An arginine projects from a strand of the target, with several glutamates nearby, at the site where a 69-residue minibinder sits. The target is the [ribosomal protein bS18]-alanine N-acetyltransferase from Desulfobulbales, possibly a single domain of it. All structures and outcomes described here are computed, and none has been measured in an experiment.

Target sequence: MQKAWSDRILVKAMASNDVEAVVDLEKQVFSPWNKSLIKSELKYASSIALVVKTAGELAGWCCCRYENTEAELLKMTVAEKWRRRSVATRLLNALESRLRAMSVESLYLEVRAKNVPATTFYNQAGFTVTGRRINYYSQPNDHALILQKLLYDH

Starting binder sequence: DVEAELRRLKAEYEEVLARGPLSPSEAVHFGFLARRLIRKLLPDPDYPGYDRIMAEIEALKREVERNVA

Folding the sequences together gives this model.
């Protein structure tokens, strides 16, 4: 396959036939979701699950729940070999577009304060810190940052 | 009102738990709502009973984690 990465990167709603690939992708992370949770979130009415496929492979996925005007990004995983290839950005942009269409106004997430790659990414994506839970995490000790992105135009 | 919302959330949790251990989806539901209450309470340290209510929300989160099927 000789096409440019941007032409081969597709963001789509996750379908049931993506479950096994998402389970396999989750094996690459510290706190993987199991198959049962992934399947149940795929079926949940007020959730959005998206996948990124490129060159016939699953490069990343995310899962979000929403209620009223608020949403929370619960999981975002990008395969190690596809990192720094705009996969996370494409997932996030597609997620935000769907949330705006549903009149969601705020997107939240929680992240370890010491997770510099993630905090740098979300800051560059327009998230700001709106709260901190001091020493919420252990092994090692770390704060939980609450990040927010406003999805409406004021 | 955060305390009223917490009271309603606790009531819903107890009703669901009475039917058996929480499904993974139910655990995500209660976690999502509990975190939303935390986000409402954190910026208001003068809220009456702040420390107690925050502790109750955190305790609910731990209980949810313990009672997943």
């Amino acid at each position: 396959m000789q096409k440019a990465w941007s032409d081969r990167i597709l963001v789509k709603a996750m379908a049931s036939n993506d479950v096994e690939a998402v389970v396999d992708l989750e094996k690459q992370v510290f706190s993987p979701w199991n198959k049962s949770l992934i399947k149940s979130e795929l079926k949940y009415a007020s959730s959005i699950a998206l996948v990124v496929k490129t060159a016939g492979e699953l490069a990343g996925w995310c899962c979000c729940r929403y209620e009223n005007t608020e949403a929370e990004l619960l999981k975002m995983t990008v395969a190690e070999k596809w990192r720094r290839r705009s996969v996370a950005t494409r997932l996030l942009n597609a997620l935000e577009s769907r949330l705006r269409a549903m009149s969601v106004e705020s997107l939240y997430l929680e992240v370890r304060a010491k997770n510099v790659p993630a905090t740098t990414f979300y800051n560059q994506a327009g998230f700001t810190v709106t709260g901190r839970r001091i020493n919420y995490y252990s092994q090692p000790n770390d704060h939980a940052l609450i990040l927010q992105k406003l999805l409406y135009d004021h | 009102d955060v305390e009223a919302e917490l009271r309603r959330l606790k009531a819903e949790y107890e009703e669901v738990l009475a039917r058996g251990p929480l499904s993974p989806s139910e655990a995500v539901h209660f976690g999502f709502l509990a975190r939303r209450l935390i986000r409402k309470l954190l910026p208001d340290p003068d809220y009456p009973g702040y420390d107690r209510i925050m502790a109750e929300i955190e305790a609910l989160k731990r209980e949810v984690e313990r009672n997943v099927a």

That arginine is the target's Arg65. In the starting design, the binder's second helix crosses the site, with Ser25, Val28 and Phe32 against Arg65, and Arg35 and Arg39 reaching the acidic patch formed by the target's Glu70 and Glu72. From the third helix, binder Glu58 and Lys61 approach the target's Arg133 and Tyr136. Each round mutates the binder and compares the result with the parent, the best design up to that point.

Round 1 makes Phe32Glu, and computed binding goes down sharply. In the parent, the ring lies across the target's Arg65, Tyr66, Glu67 and Glu72, whereas the variant has no reliable predicted placement. Glutamate probably fails to replace that broad, flat contact, and it also brings a negative charge toward the target's glutamates. The starting design remains the parent.

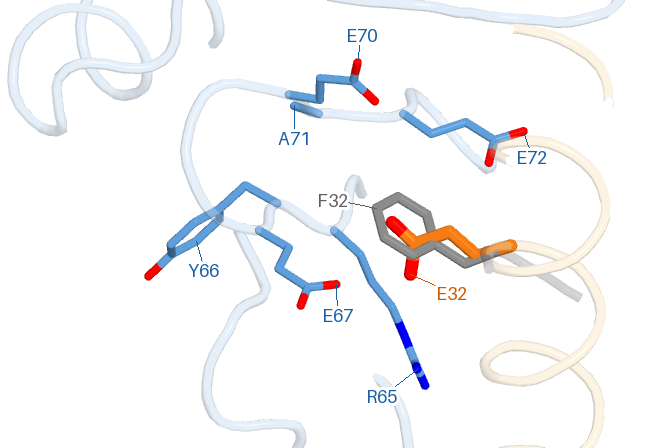
Phe32Glu near the target's Arg65, Tyr66, Glu67 and Glu72, with the old side chain in gray, the new one in orange and target residues in blue. In every panel, a dashed line is a polar contact in that particular model; the text follows the consensus of the predictions, so the two can differ.

In round 2, Ser25Gly is predicted to bind better. Serine hydrogen-bonds to the target's Arg65 through both its backbone and its side chain. Glycine keeps the backbone bond and adds another to the target's Ser40. Removing the side chain may let the helix settle closer, outweighing the loss of the hydroxyl. Gly25 is carried forward.

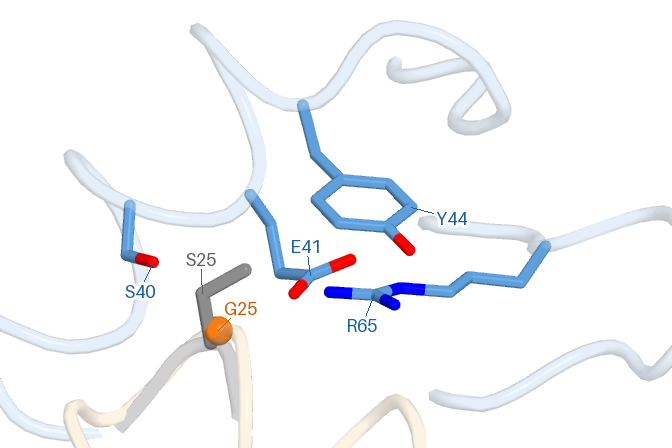
Ser25Gly with the target's Ser40, Glu41, Tyr44 and Arg65.

Round 3 pairs His29Tyr with Phe32Lys, and the calculation strongly disfavors the combination. The parent's His29 only grazes the target's Tyr44 and Arg65, while Phe32 is in the middle of the interface. The variant cannot be placed with confidence. Loss of the ring is a plausible cause, as in round 1, but the effect of Tyr29 cannot be separated out. Neither mutation is kept.

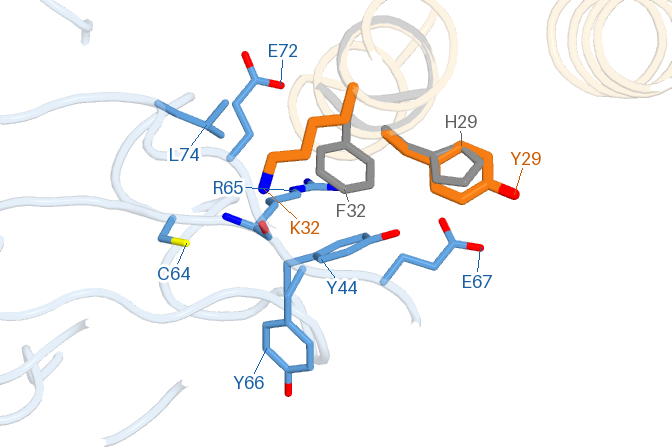
His29Tyr and Phe32Lys, laid onto the parent's pose, near the target's Tyr44, Arg65, Glu67 and Glu72.

With Val28Ala and Ile38Met in round 4, computed binding falls steeply. In the parent, Val28 rests against the target's Glu41 and Arg65, and Ile38 against Arg133. No dependable complex emerges for the variant. Alanine may leave a gap, and flexible methionine may fit less snugly than branched isoleucine, but either could be responsible. The parent stands.

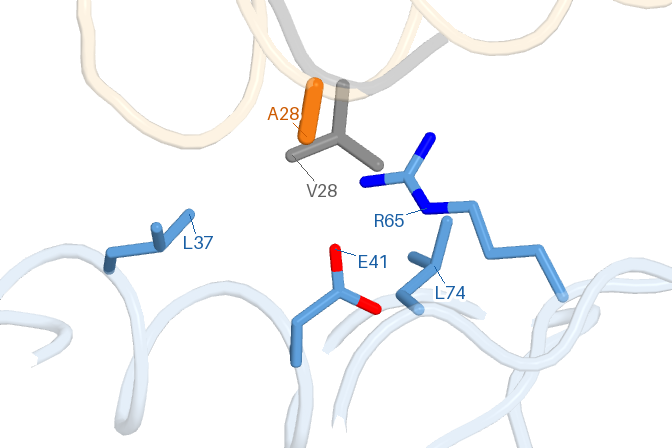
Val28Ala with the target's Leu37, Glu41, Arg65 and Leu74.

Round 5 combines Val28Asn and Arg39His, and the variant is predicted to bind much worse. Asparagine puts a polar amide where valine makes a nonpolar contact. Histidine is shorter than arginine and mostly neutral, so it is unlikely to keep the salt bridges to the target's Glu70 and Glu72. The predicted placement is too uncertain to show which matters more, and both are dropped.

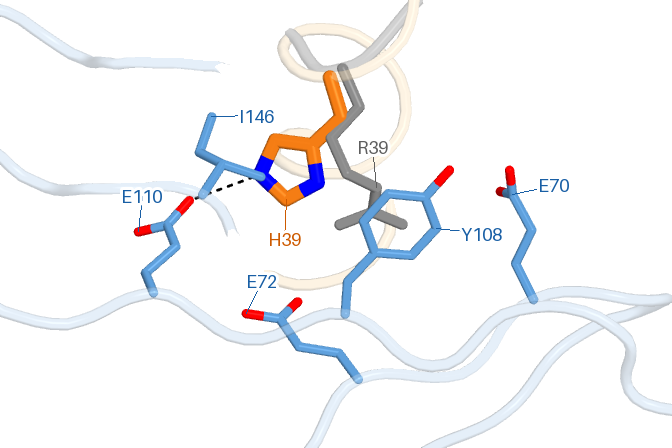
Arg39His with the target's Glu70, Glu72, Tyr108 and Ile146.

Lys61Tyr, in round 6, leaves computed binding essentially unchanged. Both side chains hydrogen-bond to the target's Tyr136 and lie against it. Tyrosine also removes a positive charge from beside the target's Arg133, yet no net benefit follows, which suggests that this repulsion is not a major limitation. The parent keeps Lys61.

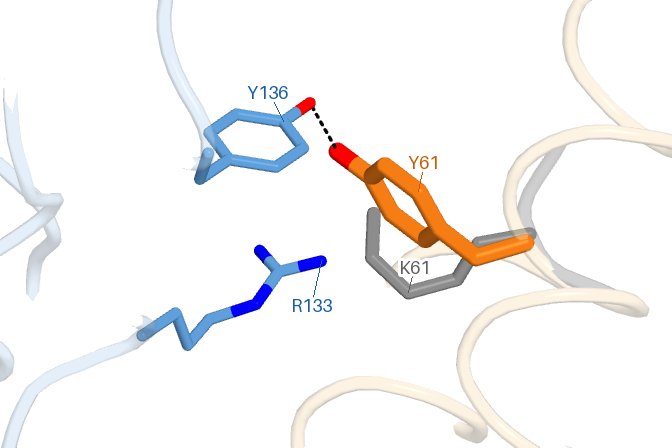
Lys61Tyr with the target's Arg133 and Tyr136.

Round 7 introduces Val28Phe and Phe32His, which together are heavily disfavored by the calculation. Both parent residues lean on the target's Arg65, and the variant has no well-defined binding position. Phenylalanine may be too large for the space valine fills, while histidine offers a smaller, more polar ring at position 32. Their separate effects are unknown, and neither is retained.

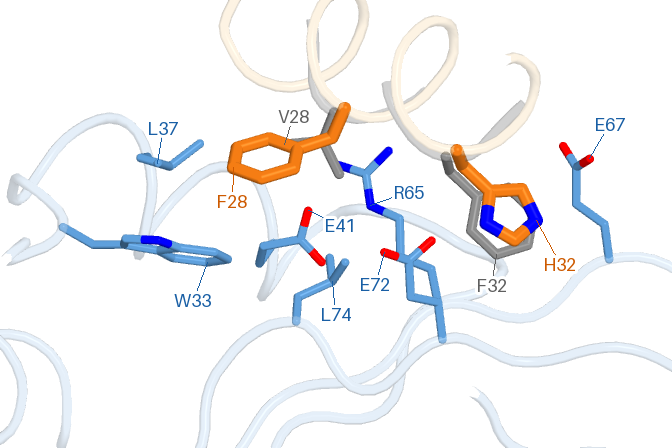
Val28Phe and Phe32His with the target's Trp33, Leu37, Arg65, Glu67 and Glu72.

In round 8, His29Gln makes computed binding go up. Where histidine only brushes the target, glutamine lies against Tyr44 and hydrogen-bonds to Arg65 and Glu67. Its amide can both accept and donate hydrogen bonds, which seems well suited to neighbors of opposite charge. The improvement comes despite the loss of the bond from binder Gly25 to Ser40 and of the contact between binder Val28 and Glu41. Gln29 joins Gly25 in the parent.

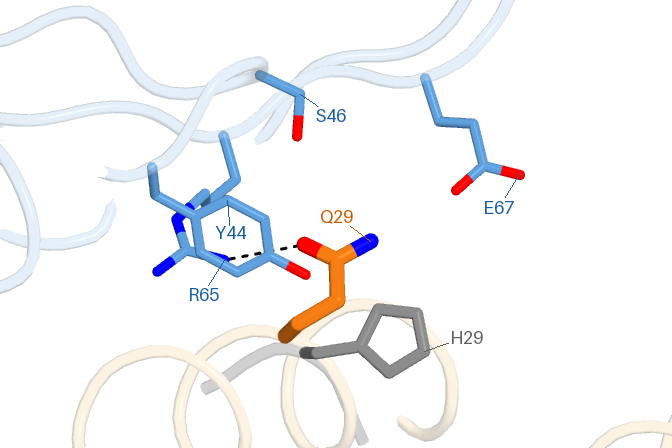
His29Gln with the target's Tyr44, Ser46, Arg65 and Glu67.

Round 9 tests Leu42Arg, which is predicted to bind far worse. Leucine sits lightly against the target's Gly131, Arg132, Arg133 and Ile146. Arginine places a positive charge close to Arg133, and repulsion may be what shifts the interface. Binder Ile38 loses Arg133, Gln29 loses its bond to Glu67, and Arg36 switches its salt bridge from Glu67 to Glu70. A new contact between binder Leu33 and Glu67 does not compensate, so Leu42 stays.

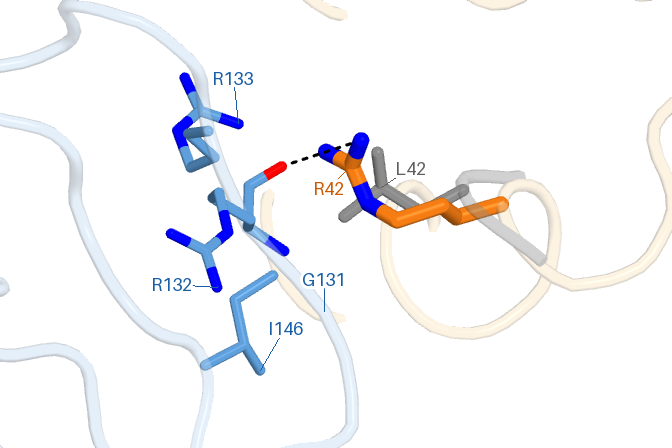
Leu42Arg with the target's Gly131, Arg132, Arg133 and Ile146.

Computed binding goes down with Arg35Thr in round 10. Threonine still touches the target's Glu72, but it cannot form the salt bridge that arginine makes there. The decline suggests that this position needs charge pairing as well as contact. Arg35 is retained.

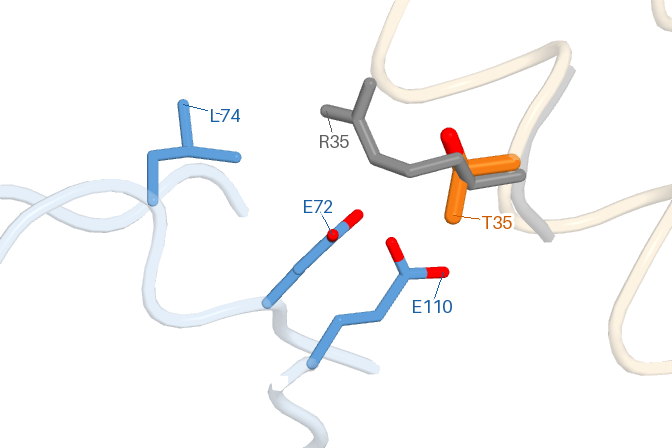
Arg35Thr with the target's Glu72, Leu74 and Glu110.

Round 11 brings together Pro24Val and Arg36Tyr, and the pair is strongly disfavored by the calculation. In the parent, Pro24 nestles against the target's Ser36 and Leu37, while Arg36 forms a salt bridge with Glu67 and touches Glu70. The variant's placement is unreliable. Losing proline's rigid shape or arginine's charge could each account for this, and the parent is unchanged.

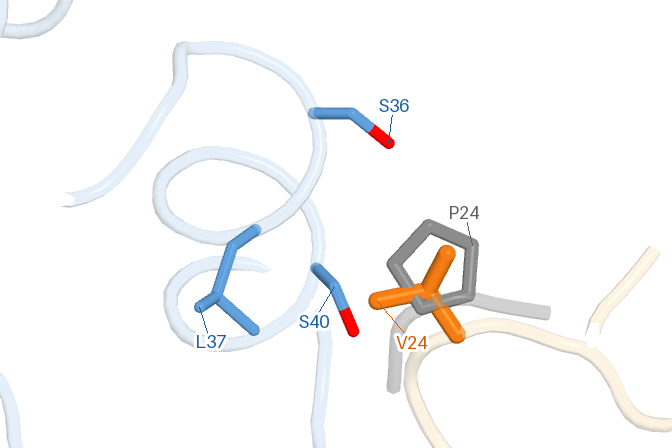
Pro24Val with the target's Ser36, Leu37 and Ser40.

In round 12, Gln29Asn with Leu33Ile is predicted to bind much worse. The shorter asparagine hydrogen-bonds to the target's Tyr44 and Arg65 but no longer to Glu67. Isoleucine loses leucine's faint contact with Glu67, while binder Val28 and Arg35 gain contacts with Glu41 and Glu110, respectively. These modest changes do not explain so large a drop, and neither mutation is carried forward.

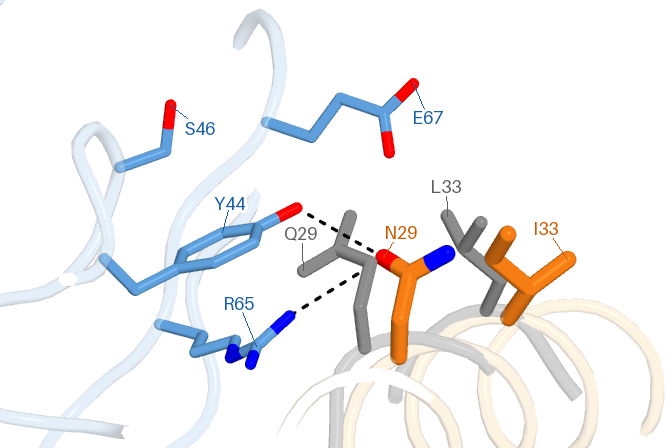
Gln29Asn and Leu33Ile with the target's Tyr44, Ser46, Arg65 and Glu67.

Round 13 makes Ser23Pro and Lys61Ile, and computed binding goes up. Position 23, in a loop, has no lasting contact with the target before or after, though proline might stiffen the approach to the second helix. Ile61 gives up lysine's hydrogen bond to the target's Tyr136 and its charge near Arg133, and only skims those residues. Binder Glu65 now bonds to Tyr136 and Arg35 touches Glu110, while Gln29 loses its bond to Glu67. Charge removal alone is a weak explanation, since Lys61Tyr brought no gain. The credit cannot be divided, and both mutations enter the parent.

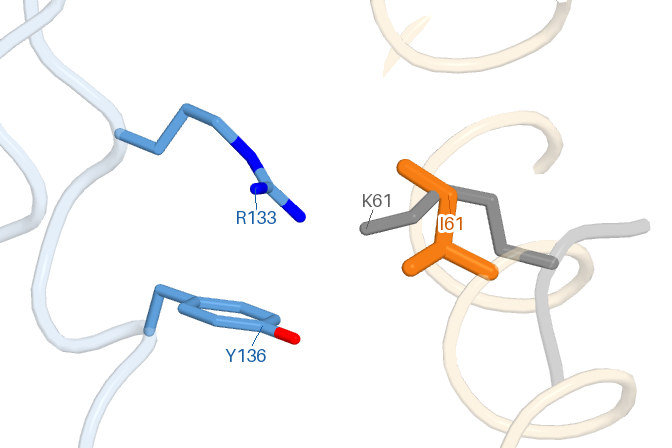
Lys61Ile with the target's Arg133 and Tyr136.

Arg35Tyr, in round 14, sends computed binding down sharply. Arginine lies against the target's Glu72 and Glu110 and pairs its charge with Glu72, whereas the tyrosine variant finds no trustworthy placement. Like threonine, tyrosine removes the salt bridge. Its rigid bulk may also fit poorly, which could explain the larger penalty. The parent keeps Arg35.

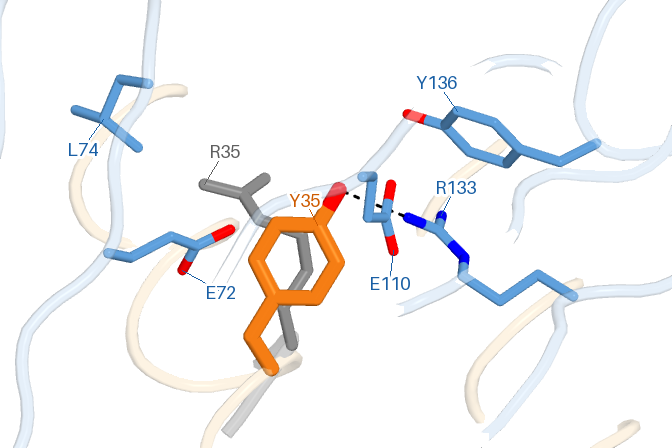
Arg35Tyr with the target's Glu72, Leu74, Glu110, Arg133 and Tyr136.

In round 15, Arg39Phe is predicted to bind worse. The ring preserves arginine's contacts with the target's Tyr108 and Ile146 and adds Glu72 and Glu110, but the salt bridge to Glu70 is gone. Binder Arg36 picks up a bridge to Glu70, and Arg35 loses contact with Glu110. Extra packing apparently cannot replace a positive charge in this acidic patch, so Arg39 remains.

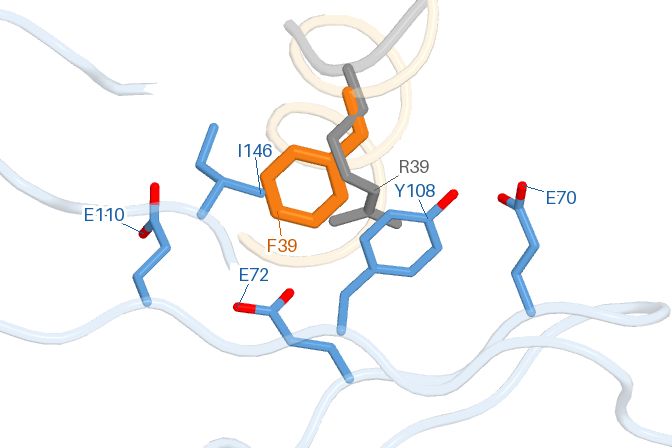
Arg39Phe with the target's Glu70, Glu72, Tyr108, Glu110 and Ile146.

Round 16 shortens the binder's side chain with Glu65Asp, and computed binding stays about level. Both carboxylates hydrogen-bond to the target's Tyr136, so this contact appears to tolerate a small difference in length. The parent keeps Glu65.

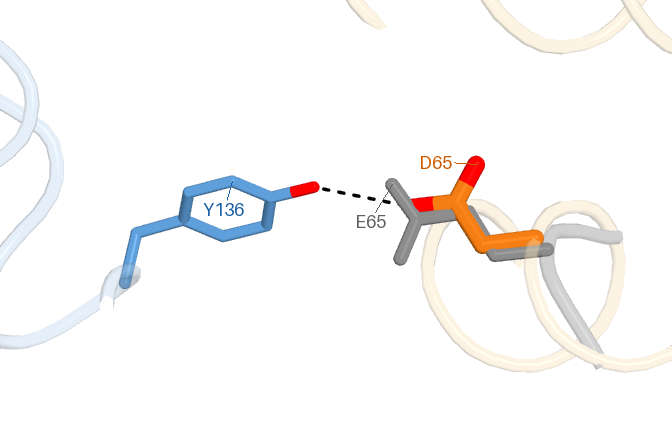
Glu65Asp with the target's Tyr136.

Val28Lys and Phe32Gln, in round 17, are together strongly disfavored by the calculation. The parent's Val28 now sits against the target's Trp33 and Arg65, with Phe32 beside it, and the variant cannot be positioned reliably. Lysine would bring a positive charge toward Arg65, and glutamine lacks the flat aromatic face. Either or both may contribute, and neither is kept.

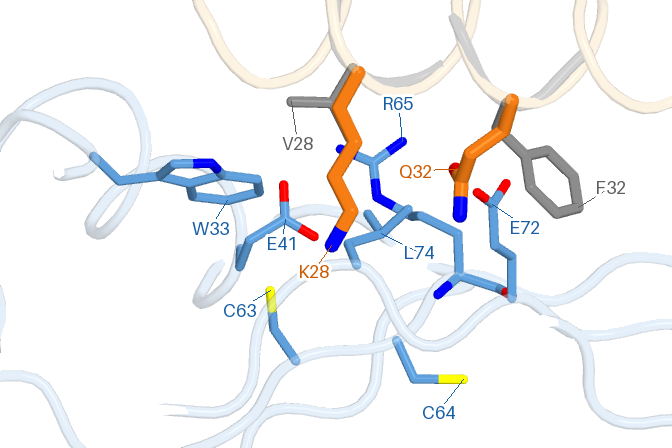
Val28Lys and Phe32Gln, laid onto the parent's pose, near the target's Trp33, Glu41, Arg65 and Glu72.

The best design overall is the one from round 13, carrying Ser23Pro, Ser25Gly, His29Gln and Lys61Ile. It is predicted to bind far better than the starting design, and its interface is modelled with confidence.

Final binder sequence: DVEAELRRLKAEYEEVLARGPLPPGEAVQFGFLARRLIRKLLPDPDYPGYDRIMAEIEALIREVERNVA

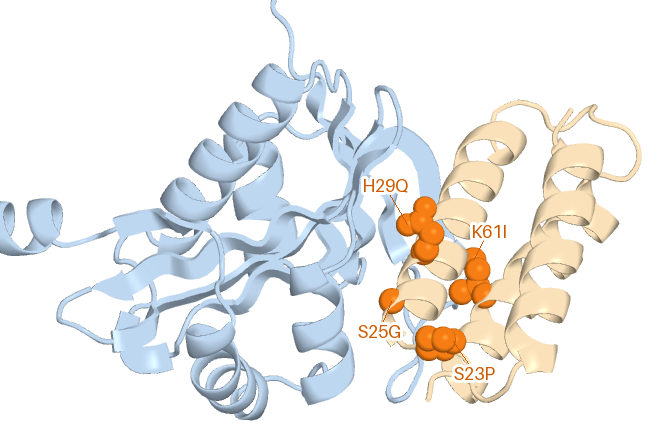
The final complex, with the target in pale blue, the binder in pale orange and side chains that differ from the start as orange spheres.

For this target, the predictions favor a helix that fits closely around Arg65. Binder Phe32 supplies a broad aromatic face there, and every variant that replaces it is strongly disfavored, although only glutamate is tried alone. Compact, nonpolar Val28 also appears important, but it is only ever changed alongside another residue. Glycine is favored over serine at position 25, where the backbone bonds to Arg65. Glutamine is favored over histidine at position 29, where it lies against the target's Tyr44 and also bonds to Arg65.

Farther along the helix, the predictions favor long, positively charged side chains facing the target's glutamates: Arg35 with Glu72, Arg39 with Glu70 and, on less direct evidence, Arg36 with Glu67. Binder Pro24 and Ile38 add packing, and Glu58 pairs with the target's Arg133, though none is tested alone. Near the target's Tyr136, the calculation tolerates tyrosine in place of lysine at position 61 and either acidic residue at 65, and it favors Ile61 together with Pro23. The changes it points to avoiding are polar or charged replacements for Phe32, neutral residues at 35 or 39, and arginine at position 42 beside the target's Arg133.